Side-chain substitutions in a minibinder against an N-acetyltransferase domain-containing protein

The target is an N-acetyltransferase domain-containing protein, with the sequence: MNFNIRLAQINDLEAVLAIFNREIETGTANWRNTQLSLAEYQQWYADLLQDNFPLYVAVETTRQRIAGFADYSAFRSLVGYKQTVEHSVFIHPDFARQGLGKKLMQQLISHAKQQQIHVMVAAIDAENIASIQLHERLGFKQCGYMPQVGQKFAQWRDLVLLQLILDDHAPLN

The starting minibinder, our first parent, is: SRNFKKKKGGEPTAEEMMLIFAMSAAQQAGLNATEEEAAEALKEMGWTKEKYDAFLKSKDNEEEDEAVAKKIKEVQERNA

All structures and effects on binding described here come from computation, and none has been measured.

The first mutant, Lys6→Arg + Ile20→Trp, is predicted to bind worse than the parent. Ile20, on binder helix 1, sits against target Ile10, Tyr45 and Ala46, while Lys6, in a loop, has no steady partner. The mutant cannot be placed reliably on the target. A plausible reading is that tryptophan is too bulky for this patch, although the pairing prevents a firm assignment.

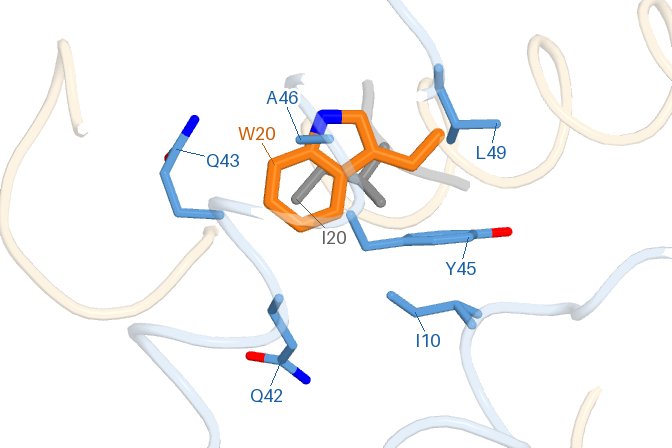
Ile20→Trp near target Ile10, Tyr45 and Ala46, with the old side chain gray, the new one orange and target residues blue. Dashes in these pictures mark polar contacts in a single prediction; only those that persist from model to model count as bonds in the text.

Gln27→Val + Gln28→Tyr also weakens predicted binding. On helix 1 of the parent, Gln27 lies along target Leu7 and Leu49 and hydrogen bonds to the backbone of Phe53, while Gln28 bonds to the backbone of target Ala8. The mutant's position is uncertain, but valine has no polar group to offer, and tyrosine is unlikely to reproduce the geometry of a glutamine amide.

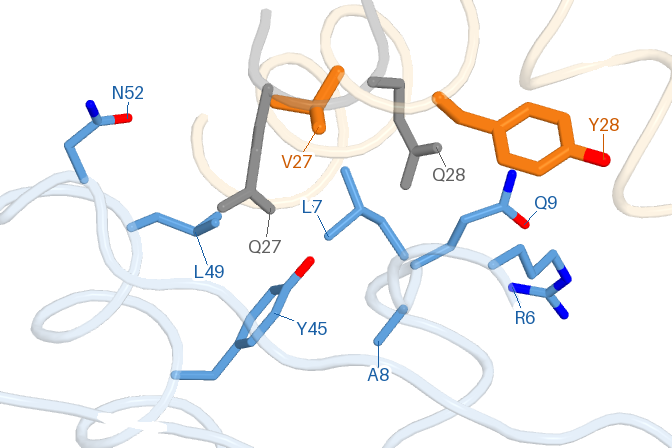
Gln27→Val + Gln28→Tyr beside target Leu7, Ala8 and Leu49.

With Met17→Asp + Leu31→Asn, the design is predicted to bind worse. Met17 on helix 1 rests against target Gln42, and the binder's loop residue Leu31 only grazes target Asn52. No dependable model of the new complex emerges. Aspartate is short and costly to strip of water, so it may be a poor replacement for methionine's nonpolar surface.

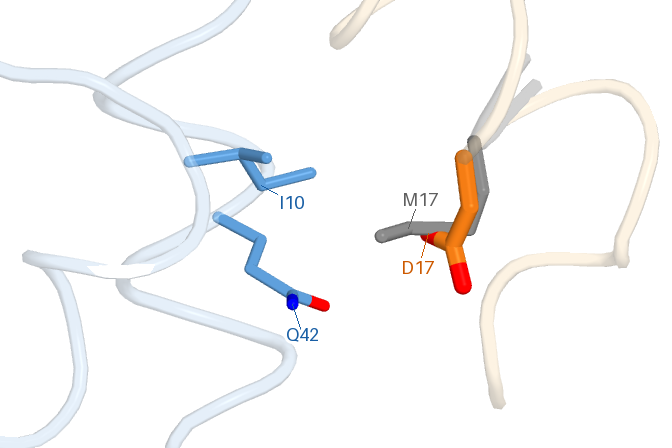
Met17→Asp with target Ile10 and Gln42.

Met17→Leu + Phe21→Met, both on helix 1, is predicted to bind better and becomes the parent. Leu17 keeps the contact with target Gln42, and Met21 settles against target Ile10, which phenylalanine hardly reached. Nearby, binder Ile20 now meets Gln42, Ser24 gains a hydrogen bond to the backbone of target Ala8, and Gln28 shifts its bond from Ala8 to target Gln9. The pair seems to seat the helix more comfortably, though neither substitution can be credited alone.

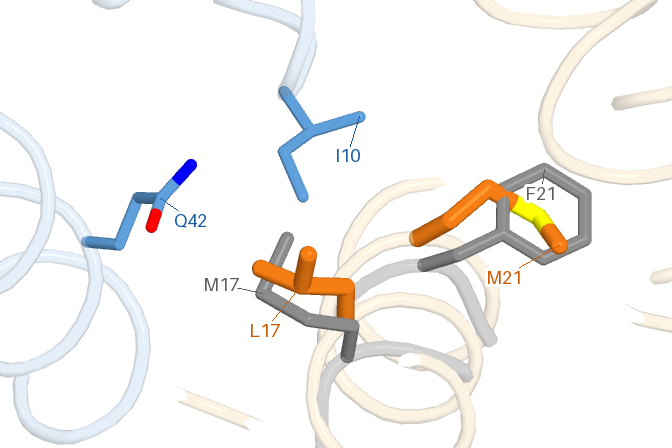
Met17→Leu + Phe21→Met with target Ile10 and Gln42.

Arg2→Trp + Met23→Tyr is predicted to bind far worse than this new parent. Arg2, in the binder's N-terminal loop, makes only glancing contact with target Arg32, whereas Met23 on helix 1 leans on target Leu49. A rigid ring may fit Leu49 less well than flexible methionine, or the loop may not accommodate tryptophan. Without a trustworthy placement of the mutant, both explanations stay open.

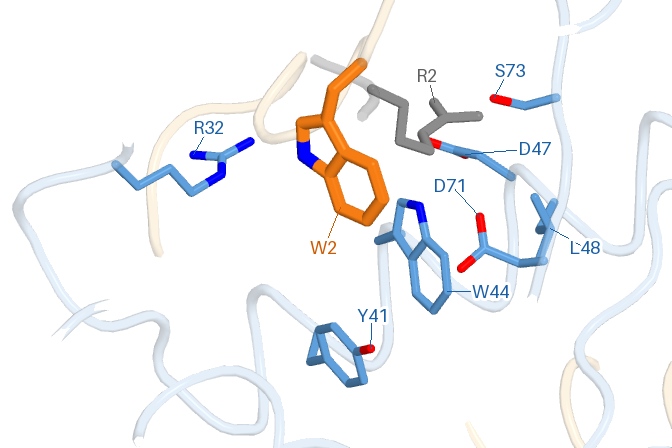
Arg2→Trp among target Arg32, Tyr41, Trp44 and Asp71.

For Arg2→Pro + Met21→Trp, predicted binding is worse. Pro2 nestles among target Phe20, Leu36, Tyr41 and Trp44, and its backbone bonds to target Arg32. Trp21 still touches Ile10, and binder Ser1 gains backbone bonds to target Trp44 and Asp71. However, binder Phe4 loses target Arg32 and Tyr41, and Ser24 loses its bond to Ala8. New contacts at a substituted site can come with losses elsewhere, which may outweigh them here.

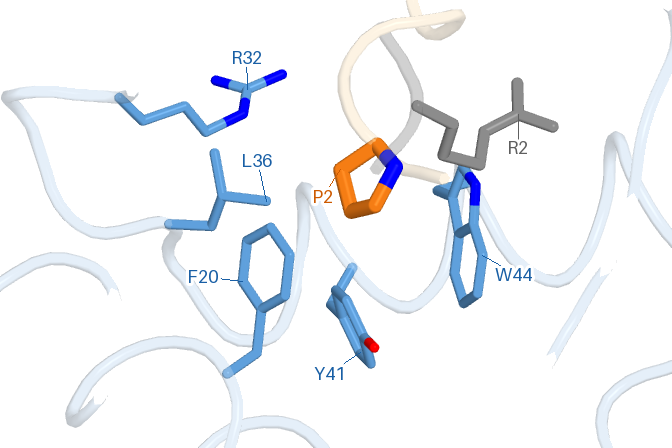
Arg2→Pro, with the old binder laid onto the new pose, near target Phe20, Leu36, Tyr41 and Trp44.

Glu40→Lys + Asp65→Ser leaves predicted binding about the same, and the parent is kept. Position 40 on binder helix 2 has no lasting contact with either charge. Asp65 on helix 4 hydrogen bonds to target Gln9, and serine gives that up. The bond therefore appears dispensable, perhaps because water can satisfy the same groups.

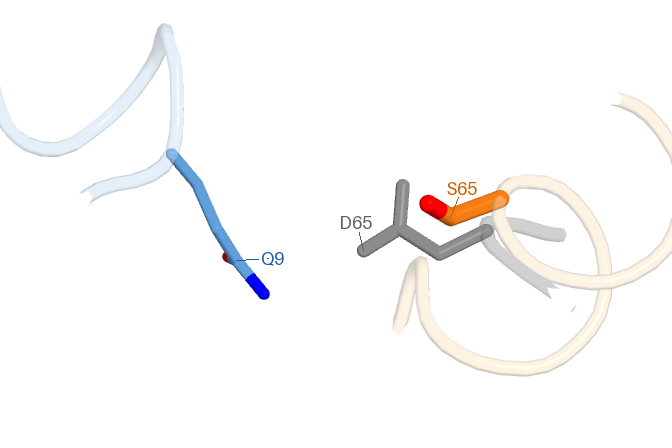
Asp65→Ser beside target Gln9.

The mutant Lys5→Tyr + Gln28→Phe is predicted to bind far worse. The loop residue Lys5 has no regular partner, but Gln28 touches target Leu7 and hydrogen bonds to Gln9. The new complex is too uncertain to read. Both aromatic replacements at position 28 occur in losing mutants, which suggests that a slender polar side chain suits the site, although neither is tested alone.

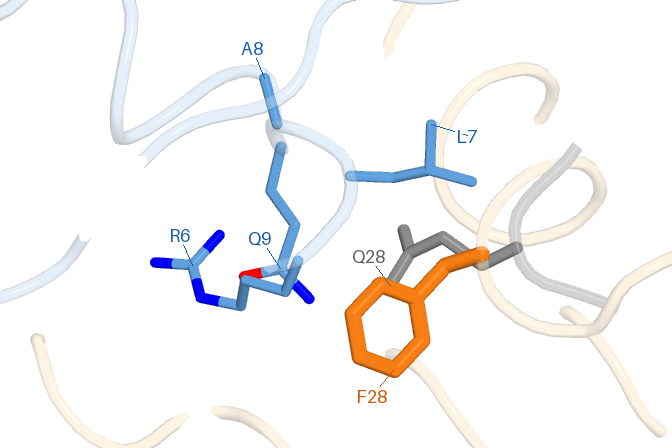
Gln28→Phe near target Leu7, Ala8 and Gln9.

Ile20→Val + Ser24→Gln lowers predicted affinity. Valine, one carbon smaller, retains target Ile10, Tyr45 and Ala46 but no longer reaches Gln42. In the parent, Ser24 on helix 1 hydrogen bonds to target Tyr45 and the Ala8 backbone. The longer glutamine bonds to the Ile10 backbone instead and lies against Gln9 and Leu49, while binder Gln28 loses its bond to Gln9. Serine's short reach seems better matched to this space.

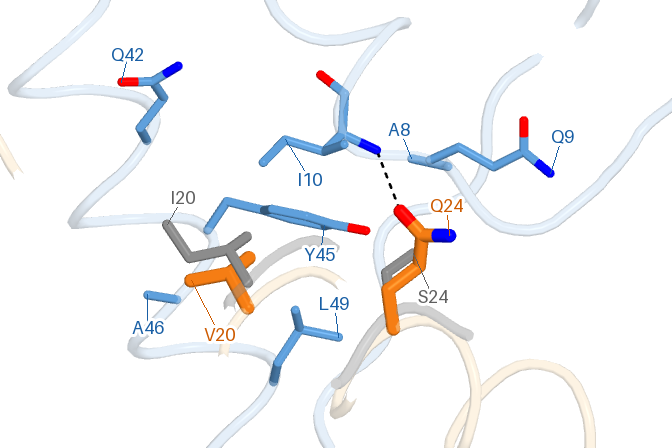
Ile20→Val + Ser24→Gln with target Ala8, Gln9, Ile10, Gln42 and Tyr45.

Asn32→Arg + Phe55→Tyr is predicted to bind better, and both substitutions are carried forward. In the loop after helix 1, the parent's Asn32 only brushes target Asn52, whereas the longer arginine lies against it. Position 55 on helix 3 stays at the fringe of target Ile10 and Asn11, and binder Phe4 loses contact with Tyr41. Arginine's reach is the more visible explanation, but a contribution from tyrosine cannot be excluded.

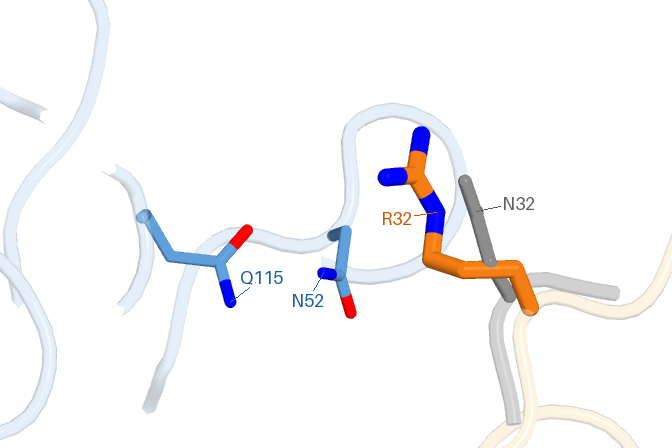
Asn32→Arg near target Asn52 and Gln115.

With Lys7→His + Ser24→Thr, predicted binding is far worse. Lys7, in the N-terminal loop, touches target Gln43 and forms a salt bridge with Asp47; histidine exchanges these for contact with target Glu40. Thr24 keeps the hydrogen bond to Tyr45 but loses the Ala8 bond and the close fit against Tyr45 and Leu49. Binder Met21 also leaves Ile10, and Asp65 leaves Gln9. Threonine's extra methyl may displace the helix, and the missing salt bridge may add to the cost.

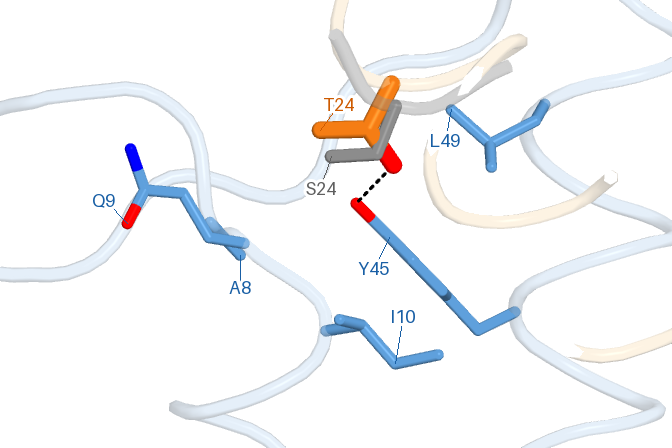
Ser24→Thr among target Ala8, Tyr45 and Leu49.

Arg32→Asp + Asn61→Lys is predicted to bind worse. Asp32 scarcely reaches target Asn52, while Lys61, in a binder loop, makes fuller contact with target Asn11 than asparagine did. Both short side chains seen at position 32 fall short of arginine's contact in these comparisons, supporting the idea that length helps, although the reversed charge could also matter.

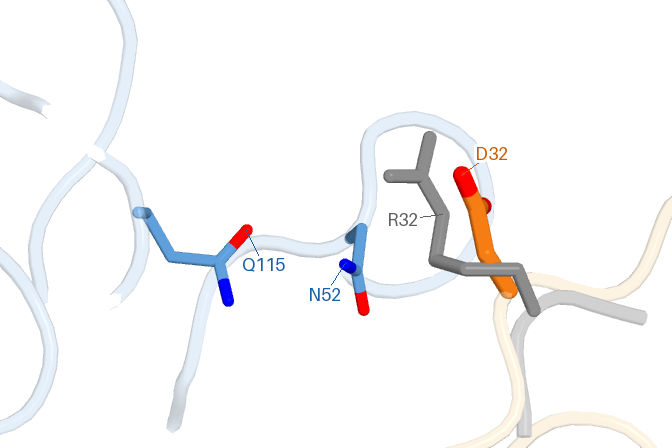
Arg32→Asp near target Asn52 and Gln115.

Ser1→Val + Asp65→Leu likewise gives weaker predicted binding. Binder Ser1 has a marginal contact with target Ser88, and valine has no steady contact at all. Leu65 rests on target Gln9 without the former hydrogen bond. Since serine at position 65 loses that bond at no evident cost, its loss is an unlikely explanation. A greasy group beside a polar amide, or the altered N-terminus, may be responsible.

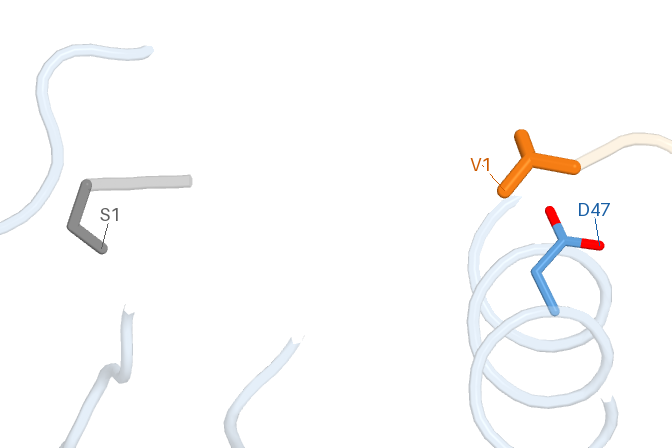
Ser1→Val, with the old binder laid onto the new pose, and target Asp47.

Phe4→Met + Lys6→Arg makes no appreciable difference to predicted binding and is not kept. In the N-terminal loop, Phe4 lies against target Arg32, Leu36 and Trp44. Methionine covers these and also reaches Phe20 and Tyr41, while position 6 remains without a stable partner. This largely hydrophobic patch appears to accept either a ring or a flexible nonpolar chain.

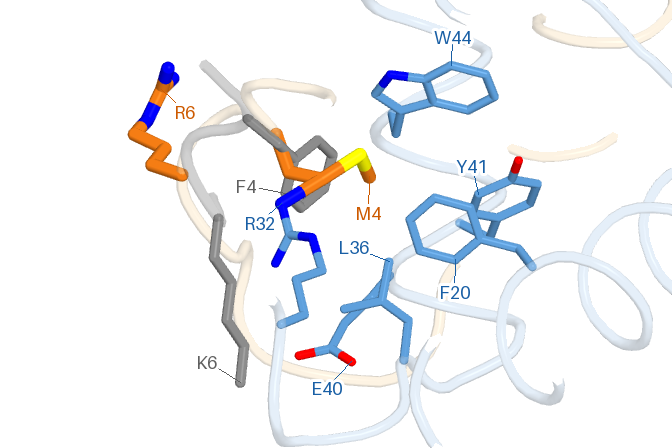
Phe4→Met + Lys6→Arg with target Phe20, Arg32, Leu36, Tyr41 and Trp44.

Phe4→Asn + Gln27→Thr is predicted to bind far worse. Polar Asn4 abandons the patch that phenylalanine and methionine both occupy. Thr27 still touches target Leu49 but loses Leu7 and the bond to the Phe53 backbone, and binder Met23 and Ser24 come away from Leu49. Two separate regions loosen at once, which probably explains the size of the drop.

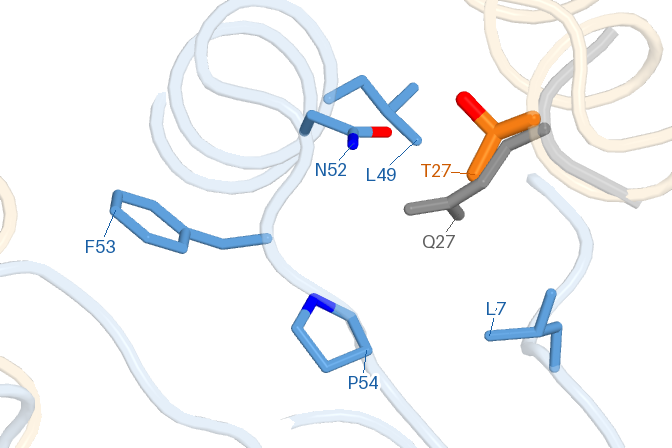
Gln27→Thr beside target Leu7, Leu49 and Phe53.

Pro12→Leu + Leu56→Tyr is predicted to bind far better and becomes the parent. Leu12, in the loop before helix 1, touches target Ala39 as proline did. On helix 3, Leu56 only skims target Ile10 and Asn11, but Tyr56 lies against Asn11, bonds to it through the binder backbone, and hydrogen bonds to target Glu14. A ring tipped with a hydroxyl plausibly suits this polar surface. Binder Arg2 also gains a backbone bond to target Arg32, and Phe4 regains Tyr41, so Leu12 may help by letting the loop rearrange.

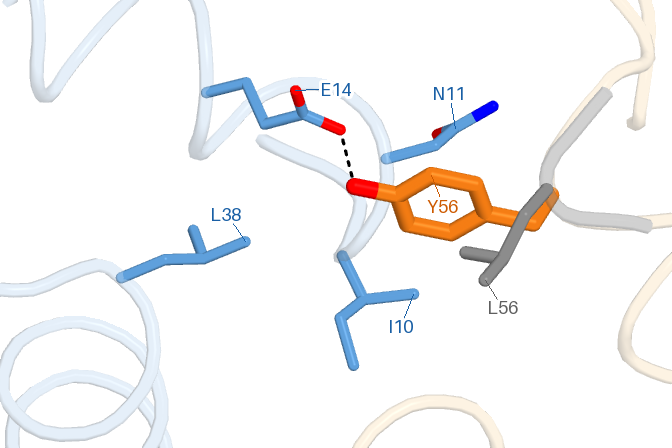
Leu56→Tyr near target Ile10, Asn11 and Glu14.

For Asp65→Asn + Ala69→Gly, both on helix 4, predicted binding is essentially unchanged, so the parent stays. Asn65 preserves the hydrogen bond to target Gln9, suggesting that no charge is needed, and position 69 makes no steady contact either way. Binder Arg2 loses its contacts with target Arg32 and Trp44 and its salt bridge to Asp71, so these may contribute little.

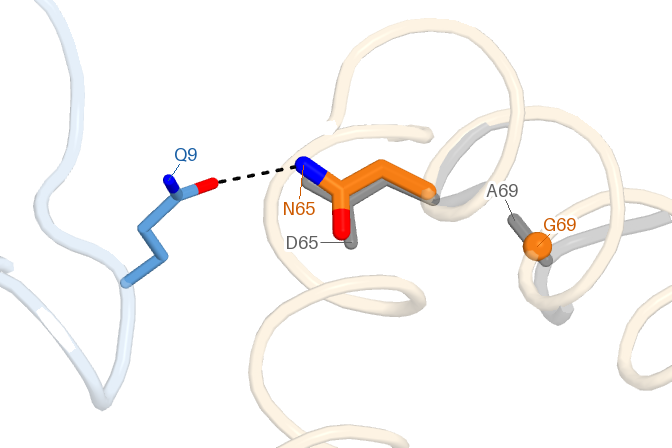
Asp65→Asn + Ala69→Gly with target Gln9.

The best design overall carries Met17→Leu + Phe21→Met, Asn32→Arg + Phe55→Tyr and Pro12→Leu + Leu56→Tyr, and is predicted to bind far better than the start. Its sequence is: SRNFKKKKGGELTAEELMLIMAMSAAQQAGLRATEEEAAEALKEMGWTKEKYDAYYKSKDNEEEDEAVAKKIKEVQERNA

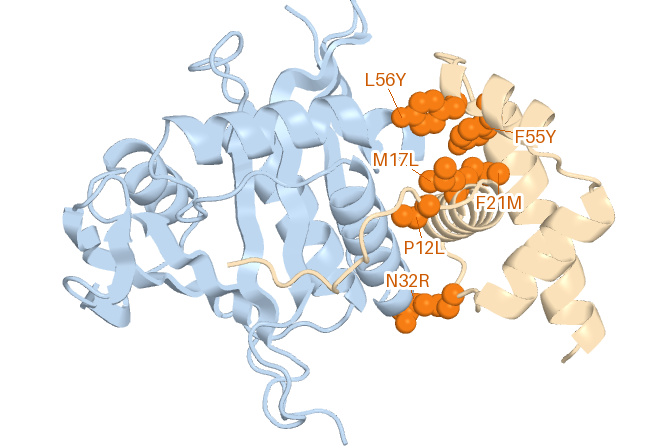
The final complex, with the target pale blue, the binder pale orange and side chains that differ from the start as orange spheres.

The predictions favor a binder whose helix 1 fits closely over target Leu7, Ile10, Gln42, Tyr45, Ala46 and Leu49. Medium-sized nonpolar side chains suit this helix: leucine at 17, isoleucine at 20 and methionine at 21 and 23. Between them belong polar groups of matching length, a small serine at 24 to reach target Tyr45 and the Ala8 backbone, and glutamines at 27 and 28 to lie along Leu7, with Gln27 bonding to the Phe53 backbone.

Around this core, the favored design places a large hydrophobic residue at binder position 4 against target Leu36 and Trp44, leucine at 12 against Ala39, a long arginine at 32 against Asn52, and tyrosine at 56 to engage Asn11 and Glu14. Binder positions 6, 40 and 69 appear tolerant, and 65 accepts several small polar residues.

The predictions argue against large aromatics at binder positions 20, 21, 23 and 28, anything bigger than serine at 24, short branched residues at 27, aspartate at 17 or 32, and asparagine at 4. Because every mutant carries two substitutions, each of these single-position preferences remains an inference.